The target, a DUF4440 domain-containing protein from Cohaesibacter, offered this nanobody a surface built from strands, loops and a helix. One part was the stretch running from a histidine through a methionine and a threonine to a tyrosine; others were a largely aromatic cluster, a helical glutamate and a glycine-containing turn. All structures and changes in binding described here were computed, not measured.

Target sequence: MKANNSELESELLASWTQFREALVRGDTDALRTLLDDDFKLGHMTGYLQPRQEWLKEIEAGEAVYHSIQDAEVTVHLKTESRATVIARTRTEATVGGTKGQWQMSFVTEYMRRPGDWVAMQTHGSAW

Starting nanobody sequence: DVQLQESGGGSVQAGGSLTLSCTASGLISSKHEMGWYRQAPGKERELIATITHDGTTNYKDSVQGRFIITRDNTGDNTKSTVTLQMNRLKPEDTAVYYCNTHYPSFGPQTWGQGTRVTVSS

This is the structural model for those sequences.
Amino acid sequence: MKANNSELESELLASWTQFREALVRGDTDALRTLLDDDFKLGHMTGYLQPRQEWLKEIEAGEAVYHSIQDAEVTVHLKTESRATVIARTRTEATVGGTKGQWQMSFVTEYMRRPGDWVAMQTHGSAW
Amino acid sequence: DVQLQESGGGSVQAGGSLTLSCTASGLISSKHEMGWYRQAPGKERELIATITHDGTTNYKDSVQGRFIITRDNTGDNTKSTVTLQMNRLKPEDTAVYYCNTHYPSFGPQTWGQGTRVTVSS
């Protein structure tokens, strides 16, 4: 196998780090490159939030991520081009008028494209 | 800050009905999703019914057809009320019922204090 599992896992950890840091910066230009055009943010209500809706909320200051600190990050390679990253974090944010700090798990499905890993979908839940 | 006020819990005989109510206040918009969870003694808290900001509902199989979640965003944008009509109650529905809200976009969840429902056989 040309790209070994250690190299793929390092790439995925870097992609998650870039994603997490872009959220904290509010950097929607970076997010547009990290997230697929059809990316959905899944909620436990069953709502699949479109990428454009989420990015607009970040741009408008309706979703502000003050810090996202990894407590545990696990990479599950499905194939050499598909993986799941599970990040258990402590997140401090102000979203929809609610400010707080809580334990947030991000489960992100990645697909490998020429040049990098692209996030296809993320589900958030408490841990 | 978002605050939740729950009401409507109590004791009923099997086959009876109860209505739970939850008012969320301090909302910036009506985009908050709302739902009901329950926790029976010795069990994990489980999601039983949700309603999205556009009115789409989802139910856990064990309550489908017996429970009805509805939502009223009357008034200004800062309040939302969700109701859980519980029909044909069974002893297995005995639990503490929690209202929950969250804003999409990885928003924090806000939980009510819980309201106890006891269904006697």
């Amino acid at each position: 196998m040309k790209a070994n599992n250690s190299e793929l896992e390092s790439e995925l950890l870097a992609s998650w780090t870039q994603f997490r840091e872009a959220l904290v910066r509010g950097d929607t230009d970076a997010l547009r490159t990290l997230l697929d055009d059809d990316f959905k943010l899944g909620h436990m209500t069953g709502y699949l939030q479109p990428r454009q809706e989420w990015l607009k909320e970040i741009e408008a200051g309706e979703a502000v991520y003050h810090s996202i600190q990894d407590a545990e990050v696990t990479v599950h390679l499905k194939t050499e081009s598909r993986a799941t990253v599970i990040a258990r974090t402590r997140t401090e944010a102000t979203v929809g008028g609610t400010k707080g700090q809580w334990q947030m798990s991000f489960v992100t499905e990645y697909m490998r494209r020429p040049g990098d890993w692209v996030a296809m979908q993320t589900h958030g839940s408490a841990w | 800050d978002v605050q939740l006020q729950e009401s409507g819990g109590g004791s009923v005989q099997a086959g009876g009905s109860l209505t739970l109510s939850c008012t969320a206040s301090g909302l910036i918009s009506s985009k908050h999703e709302m739902g009901w969870y329950r926790q029976a003694p010795g069990k994990e808290r489980e999601l039983i019914a949700t309603i999205t900001h556009d009115g789409t509902t989802n139910y856990k199989d064990s309550v489908q057809g017996r429970f009805i979640i509805t939502r009223d965003n009357t008034g200004d944008n800062t309040k939302s009320t969700v109701t859980l009509q519980m029909n044909r109650l069974k002893p297995e529905d005995t639990a503490v019922y929690y209202c929950n809200t969250h804003y999409p976009s990885f928003g924090p969840q806000t939980w009510g204090q819980g309201t106890r429902v006891t269904v006697s056989s």

Residues are numbered sequentially along each chain, not by an antibody scheme. In the starting model, CDR1 reached the target's Thr45, Glu57 and the turn at Gly96, while CDR2 lay against Thr45 and Tyr47. CDR3 spread across the site, from the target's His43 and Met44 to Trp54 and Trp102. Each mutant was made from, and compared with, the best design so far, called the parent sequence.

## Mutant 1: Y103N

Y103N, in CDR3, was predicted to weaken binding. The tyrosine had rested against the target's Glu57, Val95 and Gly96. The mutant could not be placed reliably, but a short, polar asparagine probably covered that patch less well than the large ring.

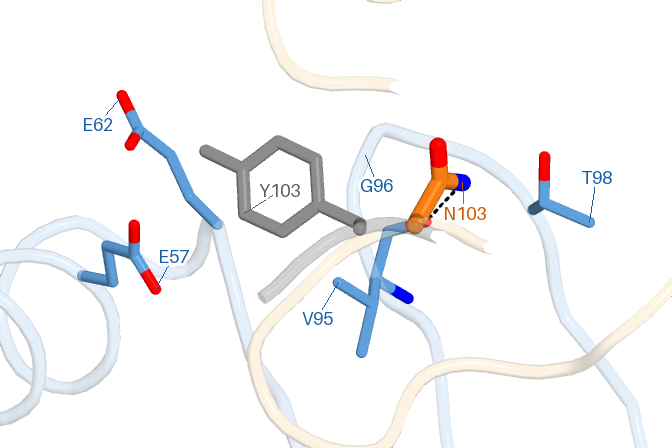
Y103N is shown near target Glu57, Val95 and Gly96, with the old side chain gray, the new one orange and the target's residues blue. Each close-up shows one of several predicted models, with close polar atoms joined by dashes; the text goes by what most predictions agree on, which may be fewer bonds.

## Mutant 2: P104T

At the next position, P104T was inferior by the score. The proline had packed against the target's His43 and Tyr47, and no dependable pose emerged with threonine. Proline restricts the backbone, so its ring may have shaped CDR3 as well as supplying contact.

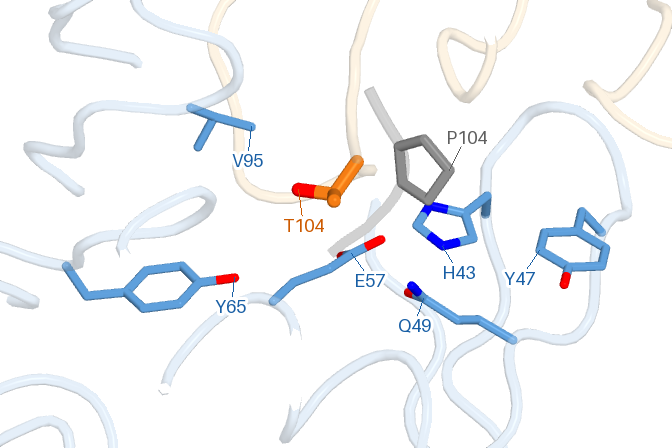
P104T is shown with target His43, Tyr47, Gln49 and Tyr65.

## Mutant 3: P104G

P104G was predicted to be harmful, and its binding geometry was uncertain. Glycine offered no side chain to the target's His43 and Tyr47 and allowed much more backbone motion. Together with the threonine result, this suggested that the compact, rigid proline suited the position.

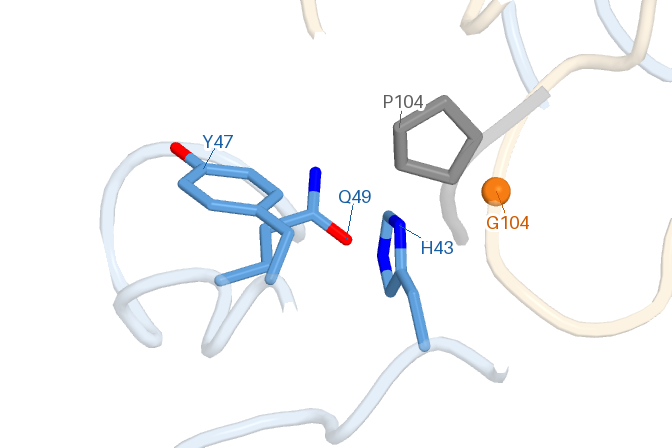
P104G appears beside target His43, Tyr47 and Gln49.

## Mutant 4: H32N

The CDR1 replacement H32N was expected to reduce affinity. The histidine had lain against the target's Gly96, where the absence of a side chain can let a flat ring approach the backbone. Asparagine may have lacked that fit, though the model was too uncertain to show it.

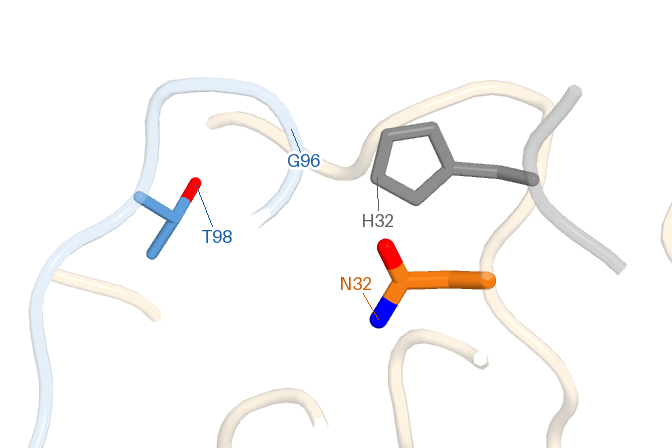
H32N is drawn with target Gly96 and Thr98.

## Mutant 5: S105L

S105L, in CDR3, was predicted to weaken binding. The serine had hydrogen-bonded to the target's Gln49 and Glu57 through its side chain, and to Gln49 and Tyr65 through its backbone. Leucine yielded no trustworthy pose; the missing hydroxyl and added bulk were both plausible causes.

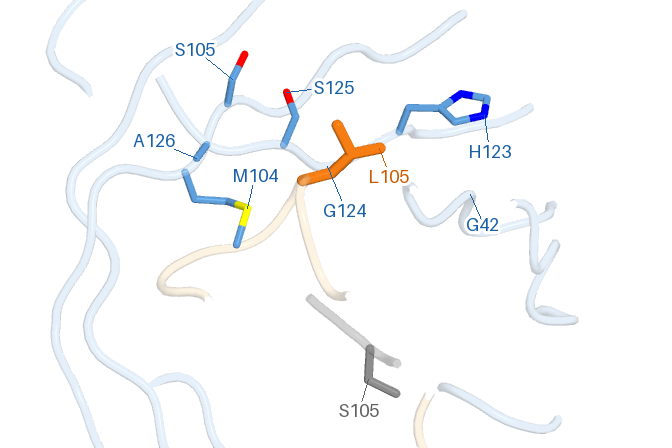
S105L, laid onto the earlier design's pose, is shown with target Gly42, Met104, Gly124 and Ser125.

## Mutant 6: P104L/Q109G

The CDR3 pair P104L/Q109G was inferior by the score, leaving the starting design as the parent sequence. It removed the proline that met the target's His43 and Tyr47 and the glutamine that met Met44. The new contacts were unresolved, and the cost could not be divided between the replacements.

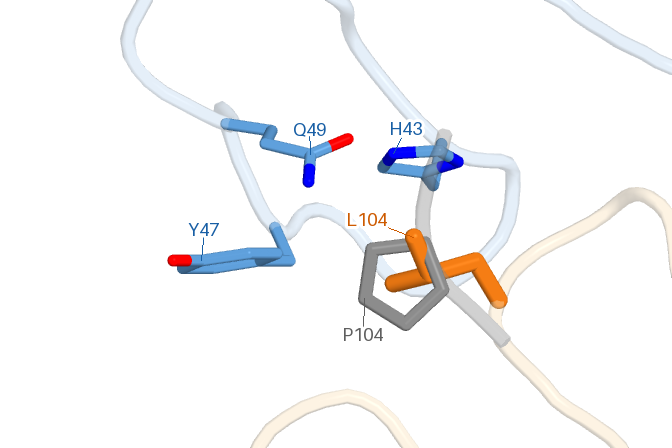
P104L is shown against target His43, Tyr47 and Gln49.

## Mutant 7: T50G

T50G, in CDR2, was predicted to strengthen binding and entered the parent sequence. The threonine had packed against the target's Thr45 and hydrogen-bonded to its backbone, whereas glycine only grazed that residue.

Elsewhere, the binder's Glu33 gained packing and a hydrogen bond with the target's His43, and framework Leu47 settled against Thr45. The binder's His102 lost its packing against His43, and its Ser105 lost the bonds to Gln49. Removing a side chain may have let the neighbors fit better around the target's Thr45 loop, outweighing the hydrogen bonds given up.

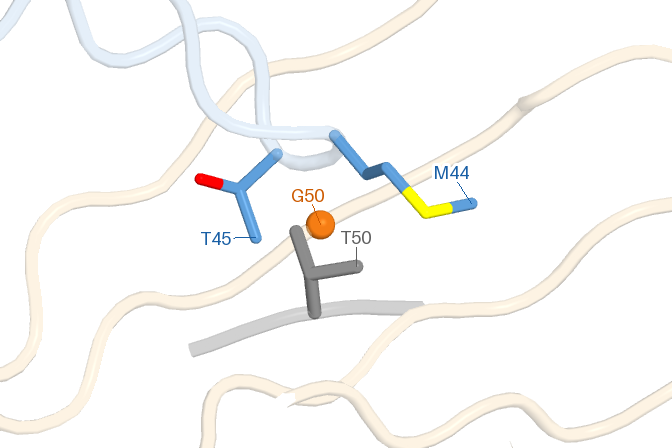
T50G appears next to target Met44 and Thr45.

## Mutant 8: P104Q/P108F

P104Q/P108F was far inferior to the new parent sequence by the score. These CDR3 prolines had contacted the target's His43 and Trp102, respectively, and without them no reliable complex was obtained. Larger side chains on a looser backbone may have disrupted the loop, but neither replacement could be blamed individually.

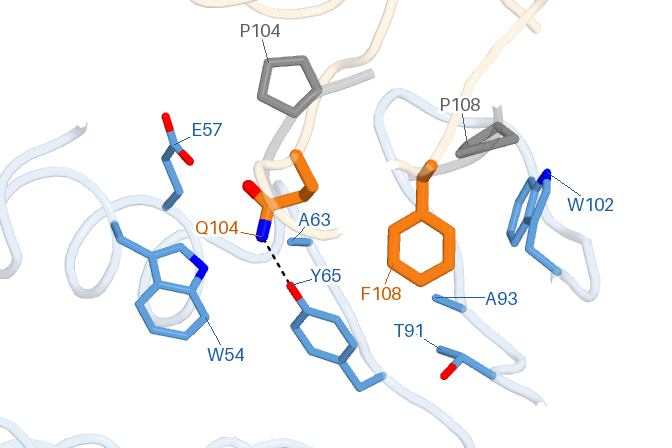
P104Q/P108F is drawn with target Trp54, Glu57, Tyr65 and Trp102.

## Mutant 9: P108T

P108T alone was expected to reduce affinity sharply. The proline had sat against the target's Trp102, and proline rings often pair well with aromatic faces. The mutant's placement was uncertain, so loss of that pairing or of loop rigidity remained an inference.

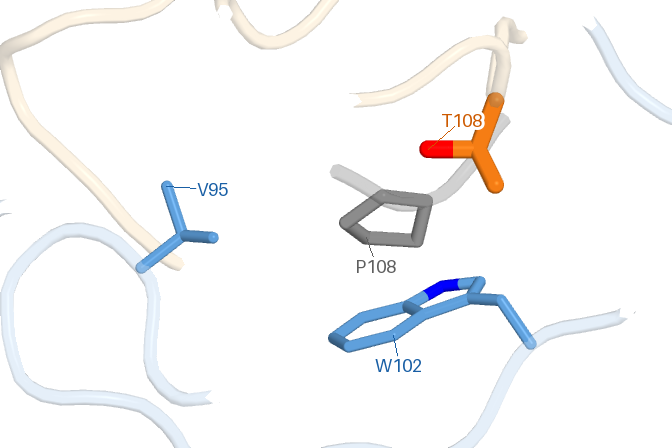
P108T is shown near target Val95 and Trp102.

## Mutant 10: L27N

L27N, in CDR1, was predicted to be harmless but brought no clear gain, and it was not kept. Leucine had made no consistent contact with the target, and asparagine merely brushed its Thr98. The position seemed too peripheral for this change in polarity to matter.

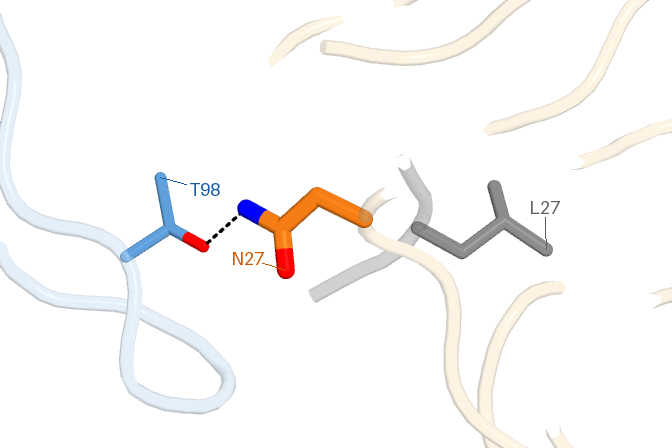
L27N appears with target Thr98.

## Mutant 11: S105M

S105M was predicted to weaken binding greatly. The serine had hydrogen-bonded to the target's Glu57 and, through its backbone, to Tyr65. Methionine instead packed against the target's Leu41 and Phe106, both partners of the binder's own Phe106 in the parent sequence. It apparently gave up polar anchoring to compete for a hydrophobic site that its neighbor already served.

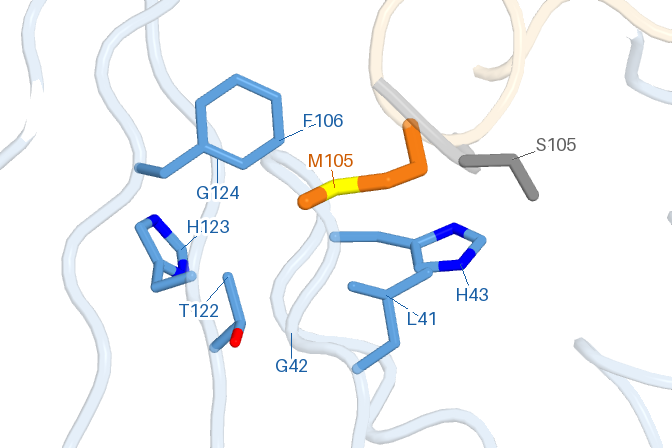
S105M is shown among target Leu41, His43, Phe106 and Gly124.

## Mutant 12: N100M/F106L

The CDR3 pair N100M/F106L was expected to enhance affinity greatly, and both replacements joined T50G in the parent sequence. Asparagine had scarcely reached the target's Met44, while methionine packed against it, one flexible nonpolar side chain meeting another.

Leucine at binder position 106 retained the phenylalanine's contacts with the target's Leu41, Trp54, Tyr65, Met104 and Phe106, along with the backbone hydrogen bond to Trp102. It no longer reached Thr122 or Gly124. Better coverage of Met44, an easier fit in the aromatic cluster, or both could have produced the gain; neither replacement was tried alone.

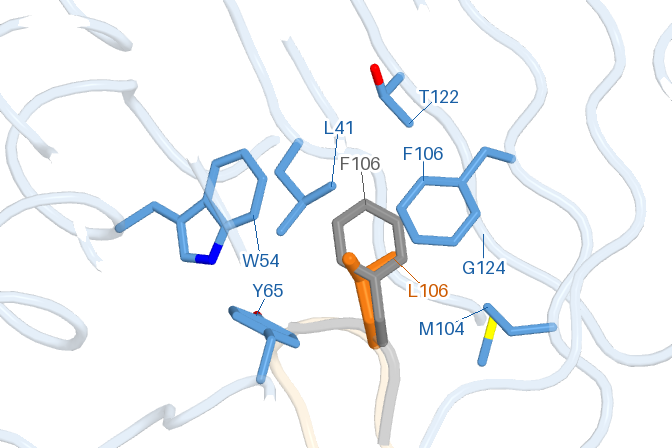
F106L is drawn among target Leu41, Trp54, Tyr65, Met104 and Phe106.

## Mutant 13: Y103L

Y103L was superior by the score and was carried forward. In the parent sequence, tyrosine had leaned on the target's Gly96; leucine packed against Val95 and Thr98 instead. The binder's Lys31 took up contact with Gly96 and its His102 gained a hydrogen bond to the backbone of Met44, while its Ile28 lost contact with Thr98.

Leucine and asparagine are similarly shaped, so the contrast with Y103N suggested that nonpolar character mattered beside the target's valine, although the two were tried in different backgrounds.

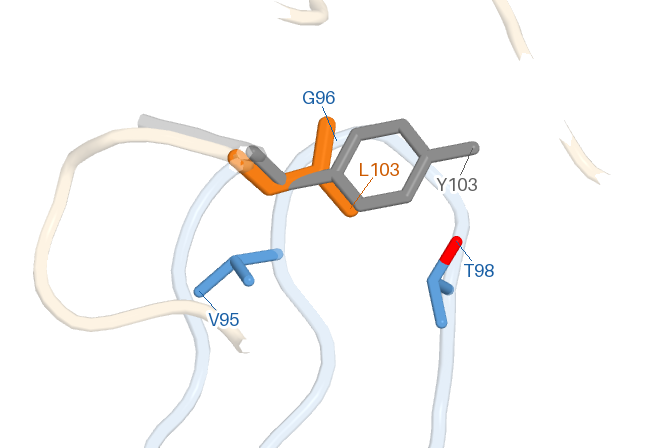
Y103L appears beside target Val95, Gly96 and Thr98.

## Mutant 14: I51P/S105I

I51P/S105I was predicted to be very harmful, and its pose could not be established. The CDR2 isoleucine had only skimmed the target's Thr45, but proline there might have distorted the backbone. The second replacement removed the hydroxyl that bonded to the target's Glu57. Either could have accounted for the loss.

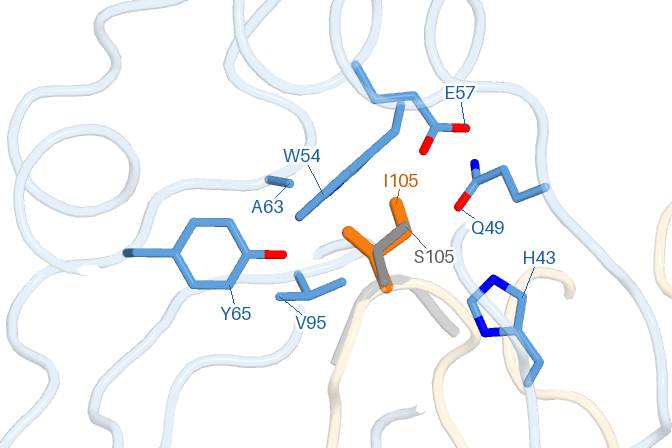
S105I is shown with target Gln49, Trp54, Glu57 and Tyr65.

## Mutant 15: E33T/S105L

A large reduction in affinity was expected for E33T/S105L. The CDR1 glutamate had packed against and hydrogen-bonded to the target's His43 and Thr45, while the serine had bonded to Glu57 and Tyr65. Threonine may have been too short to substitute, but no reliable structure showed this. Since S105L had already been unfavorable alone, the effect of E33T remained unknown.

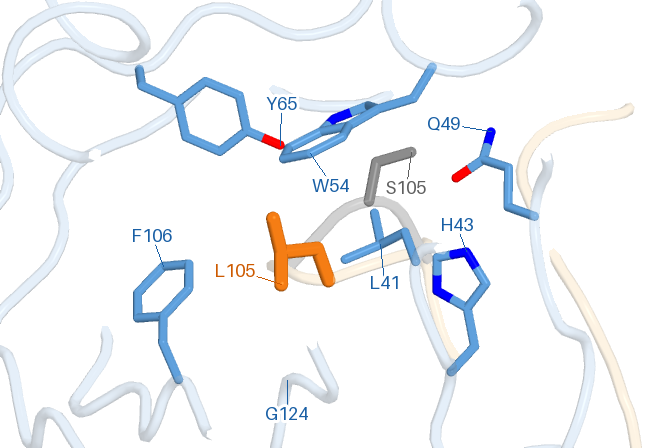
S105L is drawn with target Leu41, His43, Trp54 and Tyr65.

## Mutant 16: L103G

L103G was far inferior by the score and was discarded. Leucine's packing against the target's Val95 and Thr98 disappeared, and glycine made no lasting contact. Also lost were the binder's Lys31 contact with Gly96, its His102 bond to Met44 and its Pro104 contact with His43.

In exchange, Lys31 formed a salt bridge with the target's Glu62, Pro104 met Val95, and the binder's Ser105 bonded to Gln49. These did not compensate, suggesting that leucine had helped seat the surrounding loops.

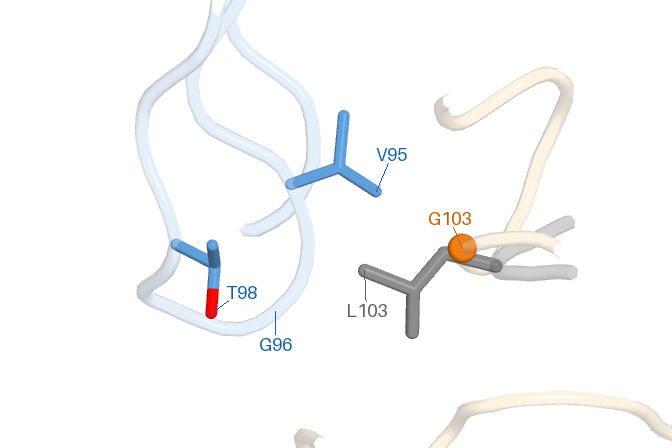
L103G is shown near target Val95, Gly96 and Thr98.

## The resulting design

The best design overall carried T50G/N100M/Y103L/F106L. It was far superior to the start by the score, and its interface was modelled with confidence.

Final sequence: DVQLQESGGGSVQAGGSLTLSCTASGLISSKHEMGWYRQAPGKERELIAGITHDGTTNYKDSVQGRFIITRDNTGDNTKSTVTLQMNRLKPEDTAVYYCMTHLPSLGPQTWGQGTRVTVSS

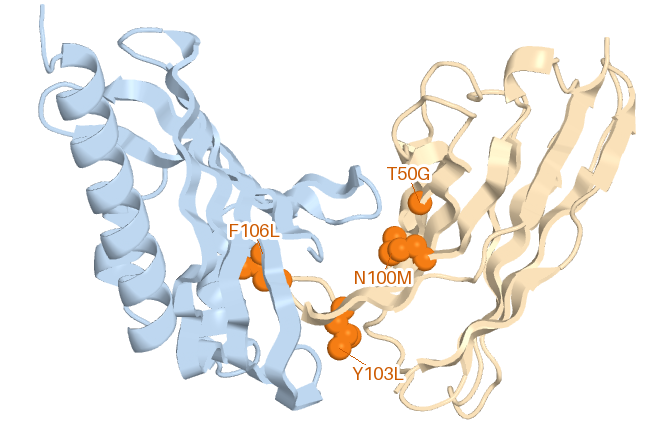
The whole final complex is shown with the target pale blue, the binder pale orange and the side chains that differ from the start as orange spheres.

The predictions favored a binder whose CDR3 laid nonpolar side chains on separate target patches: Leu103 on Val95 and Thr98, Leu106 in the cluster around Leu41 and Trp54, and Met100 on Met44, the last two supported only as a pair. The binder's Tyr37, His102, Gln109 and Trp111 also surrounded Met44. Nearby, glycine was preferred to threonine at binder position 50, with Glu33 hydrogen-bonding to the target's His43 and Thr45.

They also favored keeping the binder's Pro104 against the target's His43, its Pro108 against Trp102, and its small, polar Ser105 bonded to Glu57 and Tyr65. The changes to avoid, by these predictions, were replacing either proline, putting a bulky hydrophobic residue at 105, reducing 103 to glycine or asparagine, and exchanging His32 for asparagine.